A minibinder against a uridine/cytidine kinase

The starting design was a 68-residue minibinder that laid its first and third helices across a helical, largely hydrophobic patch of uridine/cytidine kinase from Roseibium alexandrii. All structures and binding effects described here were computed, and none was measured in a laboratory.

The target: MLVLITGASCSGKTSFARNLSAVQPYQLDLYDGVETLLPELETRHPDAEGSVVIEGLLSGSVSASRELIERCDCVIVLQTPITIRLLRSLRRDGISGWIRFIRNEFAWSRYCAPLLKPSETTVPIRHVSWQPERVGPA

The starting binder: MDKNEFVKKIKYLITVLAKLMPPDPETQKLVQELIEIVKDYADDDDDDDDEVFDKLQEPIEEYEKKRR

The predicted pose of the binder on its target:
Amino acid sequence: MLVLITGASCSGKTSFARNLSAVQPYQLDLYDGVETLLPELETRHPDAEGSVVIEGLLSGSVSASRELIERCDCVIVLQTPITIRLLRSLRRDGISGWIRFIRNEFAWSRYCAPLLKPSETTVPIRHVSWQPERVGPA
Amino acid sequence: MDKNEFVKKIKYLITVLAKLMPPDPETQKLVQELIEIVKDYADDDDDDDDEVFDKLQEPIEEYEKKRR
Repeated sequence: MLVLITGASCSGKTSFARNLSAVQPYQLDLYDGVETLLPELETRHPDAEGSVVIEGLLSGSVSASRELIERCDCVIVLQTPITIRLLRSLRRDGISGWIRFIRNEFAWSRYCAPLLKPSETTVPIRHVSWQPERVGPA
Repeated sequence: MDKNEFVKKIKYLITVLAKLMPPDPETQKLVQELIEIVKDYADDDDDDDDEVFDKLQEPIEEYEKKRR
């Protein structure tokens, strides 16, 4: 079973993926485009045994990204409000987080989101609404 | 997302950035420079999106240098 956890920048993909599976998820940010991840999946997971979770923003070639999506049993898209995502980026990286956030918003809108339209794939796509964290320290 | 929607989003995010930062002269200069870059991008028929990001990065880097 192969699941892709994706969403716009700072949507909480890494945390969501880690809570979904006991096994460490593949992080797309660690790969130079999806095309560099695909051979590793073939080598380590040639059969559909067990659960494999991949999280991150799709990048690299369109054909590689389509191949990854079509291999998935499900794609989960996190829907976190843009203002919350920007605040997370700024807290993590300061003002440099703003430009990285804009670059990633562009990549999401122009590249990632179009690949996930129902007309572009038959793979089940599930949108997960953002839920505020429970009350914690102020 | 088409170019017009993306420009609208960037302008909104500049507004959010301006609200979150101290209202000092360096911040006001940064915000104004970002606005002008986005305005030039919106008016240009050039579709090289990487160029706009490089242009946006320059004022950010200058702002950060002044904070050291």

Residues numbered up to 68 belong to the binder here, and those from 82 upward to the target. The binder's L13 sat among the target's I82, W98, F101 and I102, its L17 against L90, I95 and W98, and its F53 against I102, R103 and F106. Each round mutated the best design so far, called the parent.

In the first round, L56I+E64M was judged likely to be detrimental to binding. In the parent, L56 grazed I99, while E64 rested on I95 and hydrogen-bonded to S96. Methionine cannot reproduce those bonds, and isoleucine suits a helix less well than leucine, but with no reliable pose for the variant, the cause stayed open.

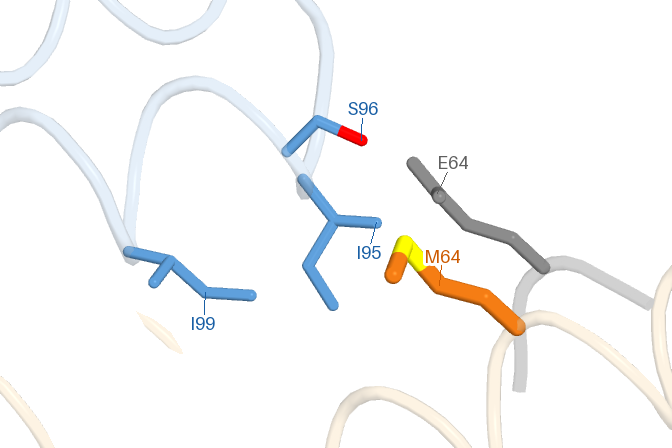
E64M near the target's I95, S96 and I99, with the old side chain gray, the new one orange and the target's residues blue. Each close-up shows one of several predicted models, with close polar atoms joined by dashes; the text goes by what most predictions agree on, which may be fewer bonds.

On the next prediction, D2G+F6Q+I14Q+D54A would make binding much weaker. D2 had no steady contact and D54 only brushed R103, but F6 and I14, both in helix 1, lay against F106 and W98. No convincing pose emerged. Polar glutamines probably made poor partners for those aromatic rings.

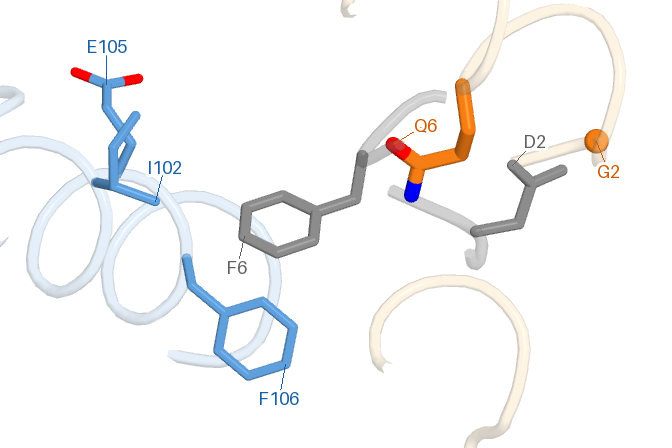
F6Q and D2G, laid onto the parent's pose, with the target's I102, E105 and F106.

Carrying K3E+Y12R, the binder was expected to attach less firmly. K3 had no lasting contact and Y12 only skimmed I82 and T83. The variant could not be placed reliably, and such marginal contacts did not explain the loss.

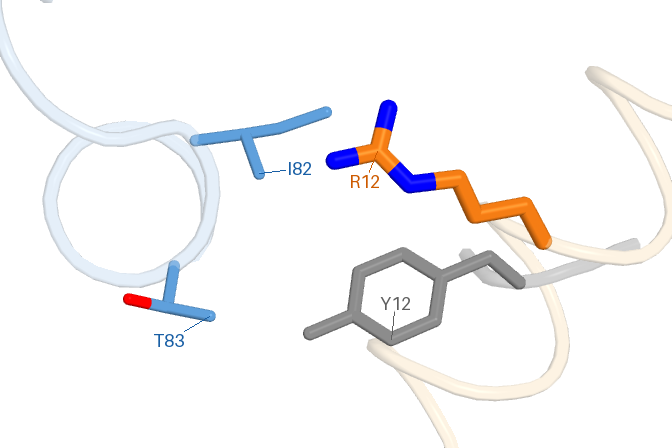
Y12R beside the target's I82 and T83.

The predicted affinity with L17F+F53S trailed the parent's by a wide margin, and the pose was uncertain. Phenylalanine may have crowded the space L17 filled among L90, I95 and W98, while serine was probably too small and polar to replace F53 against I102, R103 and F106.

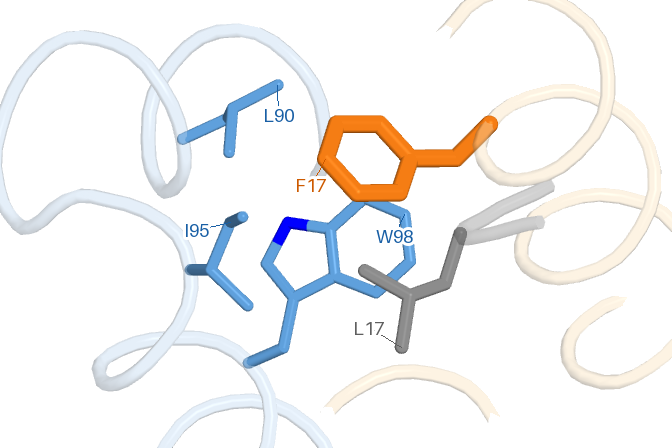
L17F among the target's L90, I95 and W98.

V16L+I35F+Q57E+E64V was likely, by the calculation, to benefit binding, and it became the parent. The longer L16 kept L86 and reached T83. Where Q57 had only grazed I99 and R103, E57 leaned on the first and formed a salt bridge with the second. The binder's L20 also gained L90, while position 35 stayed out of steady contact. Any of the new contacts may have helped. V64 gave up the hydrogen bonds to S96, so those were evidently dispensable in this combination.

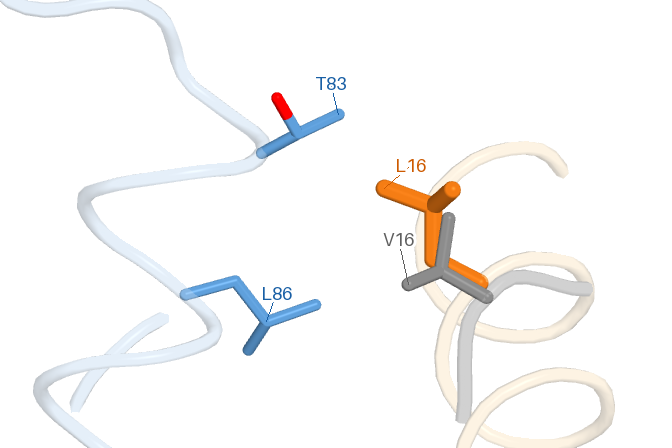
V16L beside the target's T83 and L86.

As modelled, Y12K+L17R would weaken binding sharply. Y12 was peripheral, but L17 lay in the middle of the hydrophobic contact with L90, I95 and W98. No dependable pose was found, and the cost of burying a charged arginine there was a plausible reason.

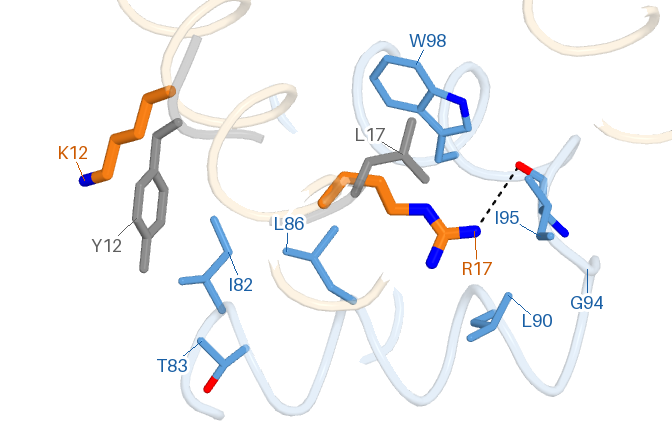
L17R and Y12K with the target's I82, T83, L86, L90, I95 and W98.

With L13N+D54N, the binder was predicted to hold on far more firmly, and this became the new parent. L13 had touched I82, W98, F101 and I102, with a backbone hydrogen bond to W98; N13 kept only I102. N54 gave up the salt bridge that D54 had by then formed with R103. Elsewhere, M1 gained R110, K9 gained F106 but lost its salt bridge to E105, and L16 moved from T83 and L86 to I82. The contacts alone did not explain so large a gain. A smaller residue at 13 may have let helix 1 settle differently, but neither mutation was tested alone.

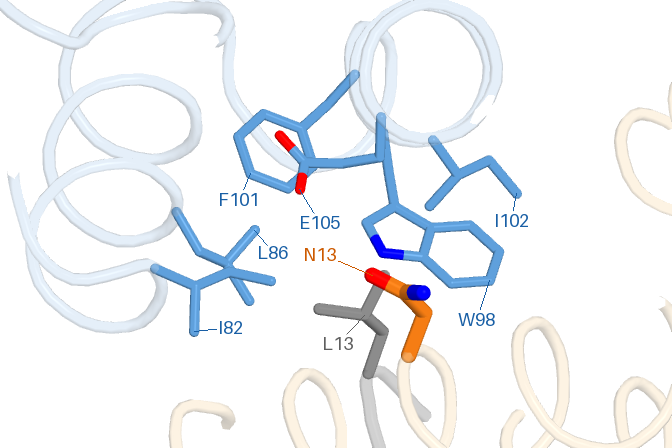
L13N with the target's I82, L86, W98, F101, I102 and E105.

The computed affinity with E57A+I60K fell far short of the parent's. In helix 3, E57 had rested on I99, and I60 on I95, W98 and I99. The variant had no trustworthy pose. Alanine probably left a gap, while lysine brought a charge to an oily surface.

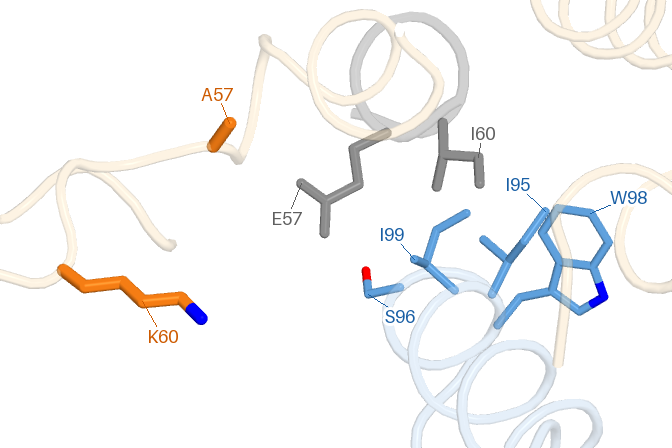
I60K and E57A, laid onto the parent's pose, near the target's I95, S96, W98 and I99.

Y12P+L34F+I60L+Y63S was predicted to be highly detrimental to binding. L34, in helix 2, had touched W98, Y63 had covered I95, and I60 had met both. The mutations reshaped all that packing and put a helix-breaking proline into helix 1. With no settled pose, the blame could not be divided.

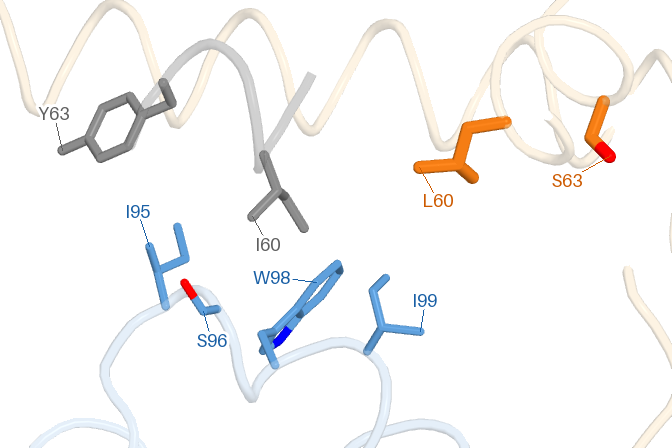
I60L and Y63S, laid onto the parent's pose, near the target's I95, S96, W98 and I99.

On the prediction for D50E+L56K, binding would be much weaker. D50 had formed a salt bridge with R103, and L56 now sat against I99. The variant's position was unresolved. Glutamate kept the charge with a longer reach, so lysine beside the hydrophobic I99 seemed the likelier problem.

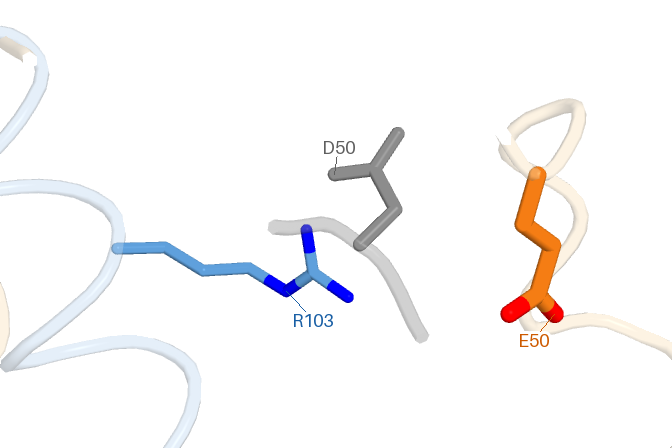
D50E, laid onto the parent's pose, beside the target's R103.

Carrying N13M+L34V+E57W+Y63L, the binder was expected to attach much less firmly. The parent's residues had touched I102, W98, I99 and I95 respectively, and no clear pose survived their replacement. Every new residue was hydrophobic, which suggested that shape mattered as well as oiliness. Renewed bulk at 13 was one possible cause among several.

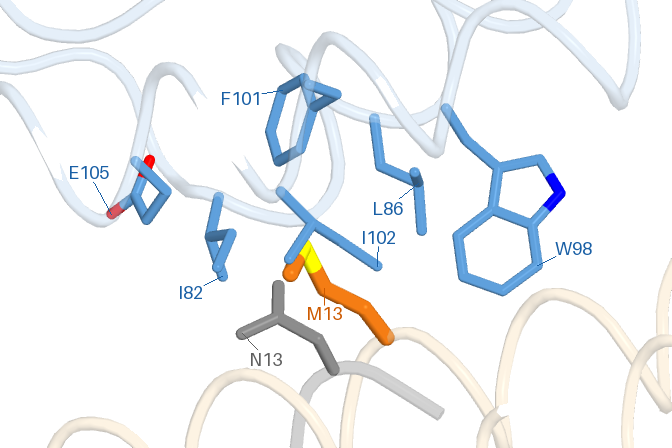
N13M with the target's I82, L86, W98, F101, I102 and E105.

The modelled affinity with I10W+Y63H lagged far behind the parent's. I10 had touched only F106, whereas W10 spread across W98, I99, I102 and F106, and L16 regained L86. However, H63 lost the tyrosine's contact with I95, and M1 left F106. Either the large tryptophan disturbed the fit or the uncovered I95 was costly, or perhaps both.

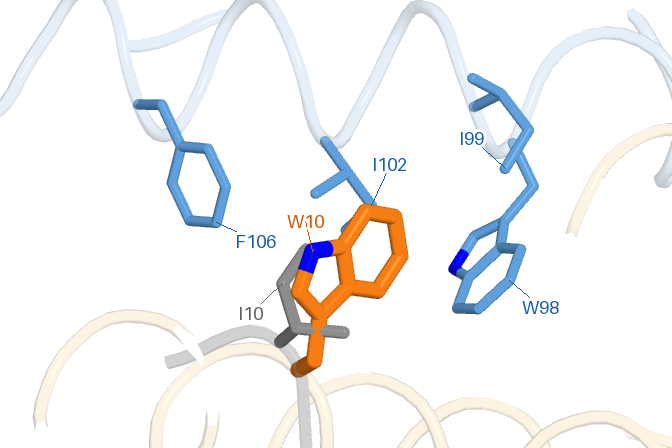
I10W against the target's W98, I99, I102 and F106.

L16M+F53K was likely, on computation, to harm binding severely, and it gave no reliable pose. L16 had touched I82, while F53 spanned I99, I102, R103 and F106. Methionine was a mild substitution, but lysine removed a broad ring and brought positive charge near R103, making it the stronger suspect.

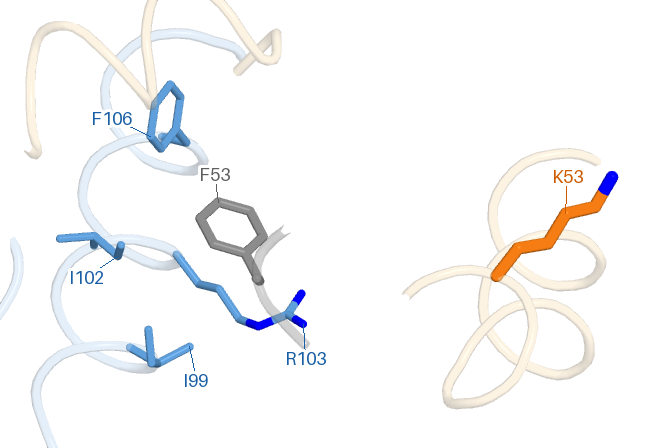
F53K, laid onto the parent's pose, among the target's I99, I102, R103 and F106.

As predicted, K9W+D49P would leave binding about the same, so the parent stayed. W9 kept the lysine's packing on E105 and F106 and added I102, but lost a hydrogen bond to S109. P49 traded a salt bridge with R110 for contact with F106. N54 gained a hydrogen bond to R103, and F53 lost I99. Gains and losses may have cancelled.

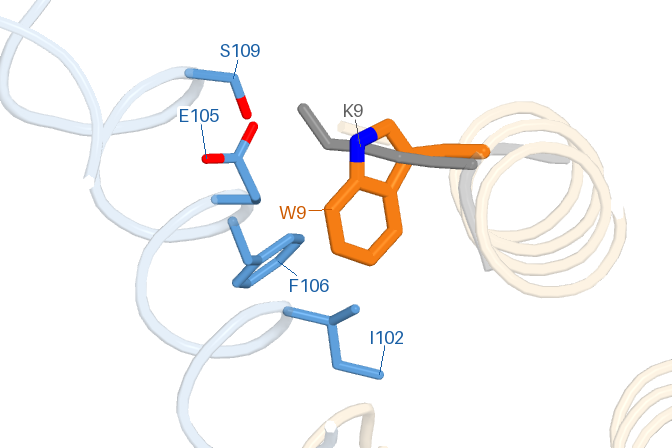
K9W with the target's I102, E105, F106 and S109.

With I10L+D49Y, the binder was expected to attach with roughly equal firmness, and the parent was again kept. L10 met F106 as isoleucine had, Y49 lay against R110 in place of the salt bridge, and F53 lost I99. That salt bridge again appeared replaceable.

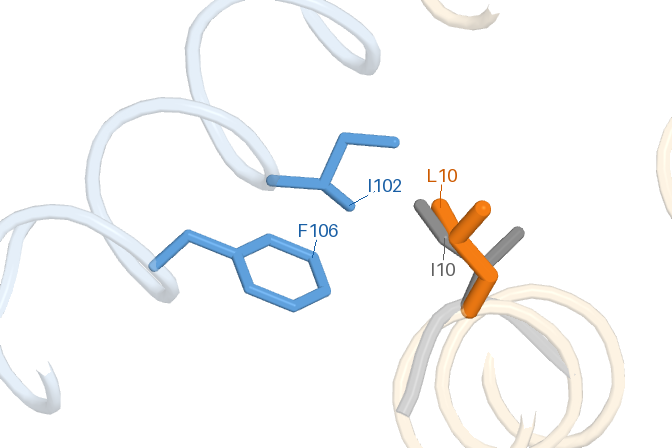
I10L near the target's I102 and F106.

The predicted affinity with L20D+F53I was far below the parent's, with no credible pose. L20 had nestled among L86, L87 and L90, a poor setting for a charged aspartate. Isoleucine kept position 53 hydrophobic but probably could not cover the surface that the ring had.

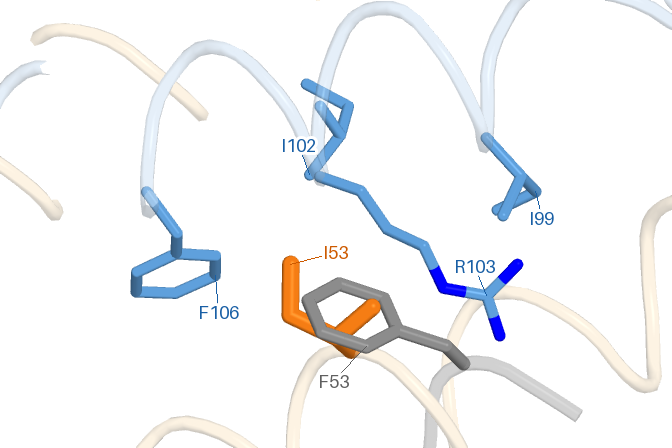
F53I among the target's I99, I102, R103 and F106.

K9I+D50Q was judged likely to be detrimental to binding. I9 kept F106 but lost E105 and the hydrogen bond to S109, while Q50 reduced the salt bridge with R103 to a hydrogen bond. Since the variant with W9 had lost the S109 bond without overall harm, the shorter reach at 9 or the missing charge at 50 seemed the better explanation.

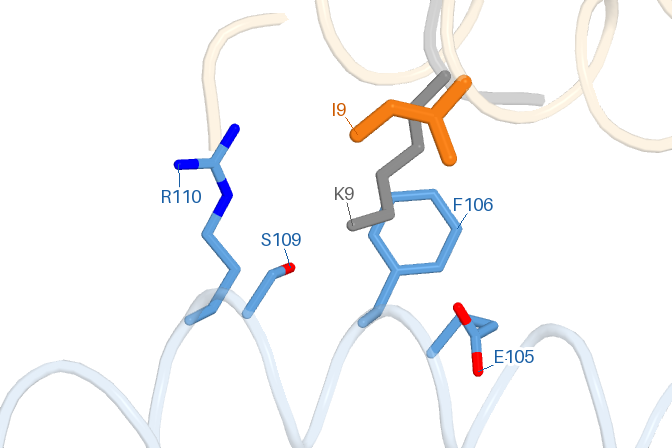
K9I with the target's E105, F106, S109 and R110.

The best design overall came from the seventh round and carried L13N+V16L+I35F+D54N+Q57E+E64V. It had a confidently modelled interface and was predicted to bind far better than the start.

Its sequence: MDKNEFVKKIKYNITLLAKLMPPDPETQKLVQELFEIVKDYADDDDDDDDEVFNKLEEPIEEYVKKRR

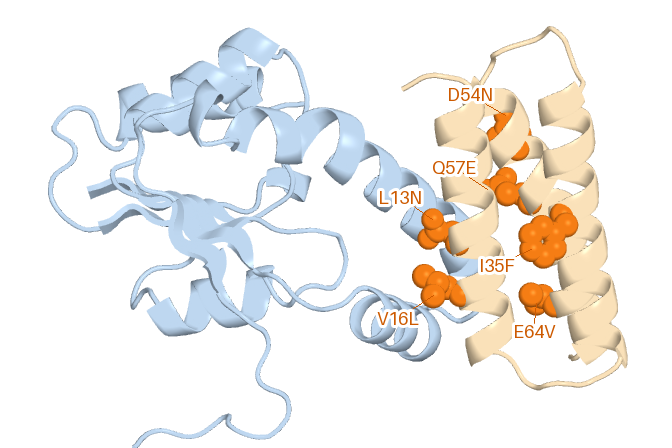
The final complex, with the target pale blue, the binder pale orange and the side chains that differ from the start as orange spheres.

For this target, the predictions favored well-fitted hydrophobic side chains over L86 to L90, I95, W98, I99, I102 and F106. On the binder, that meant leucines at 17, 20 and 56, isoleucines at 14 and 60, phenylalanines at 6 and 53, and tyrosine at 63. They also favored an acid at 50 facing R103, a long side chain at 9, a medium aliphatic one at 10, and asparagines at 13 and 54 as a pair, while position 49 was tolerant. Because mutations always came in groups, these preferences remain inferences. The predictions argued against charges at 17, 20, 56 or 60, against replacing the ring at 53, and against adding bulk simply to gain contacts.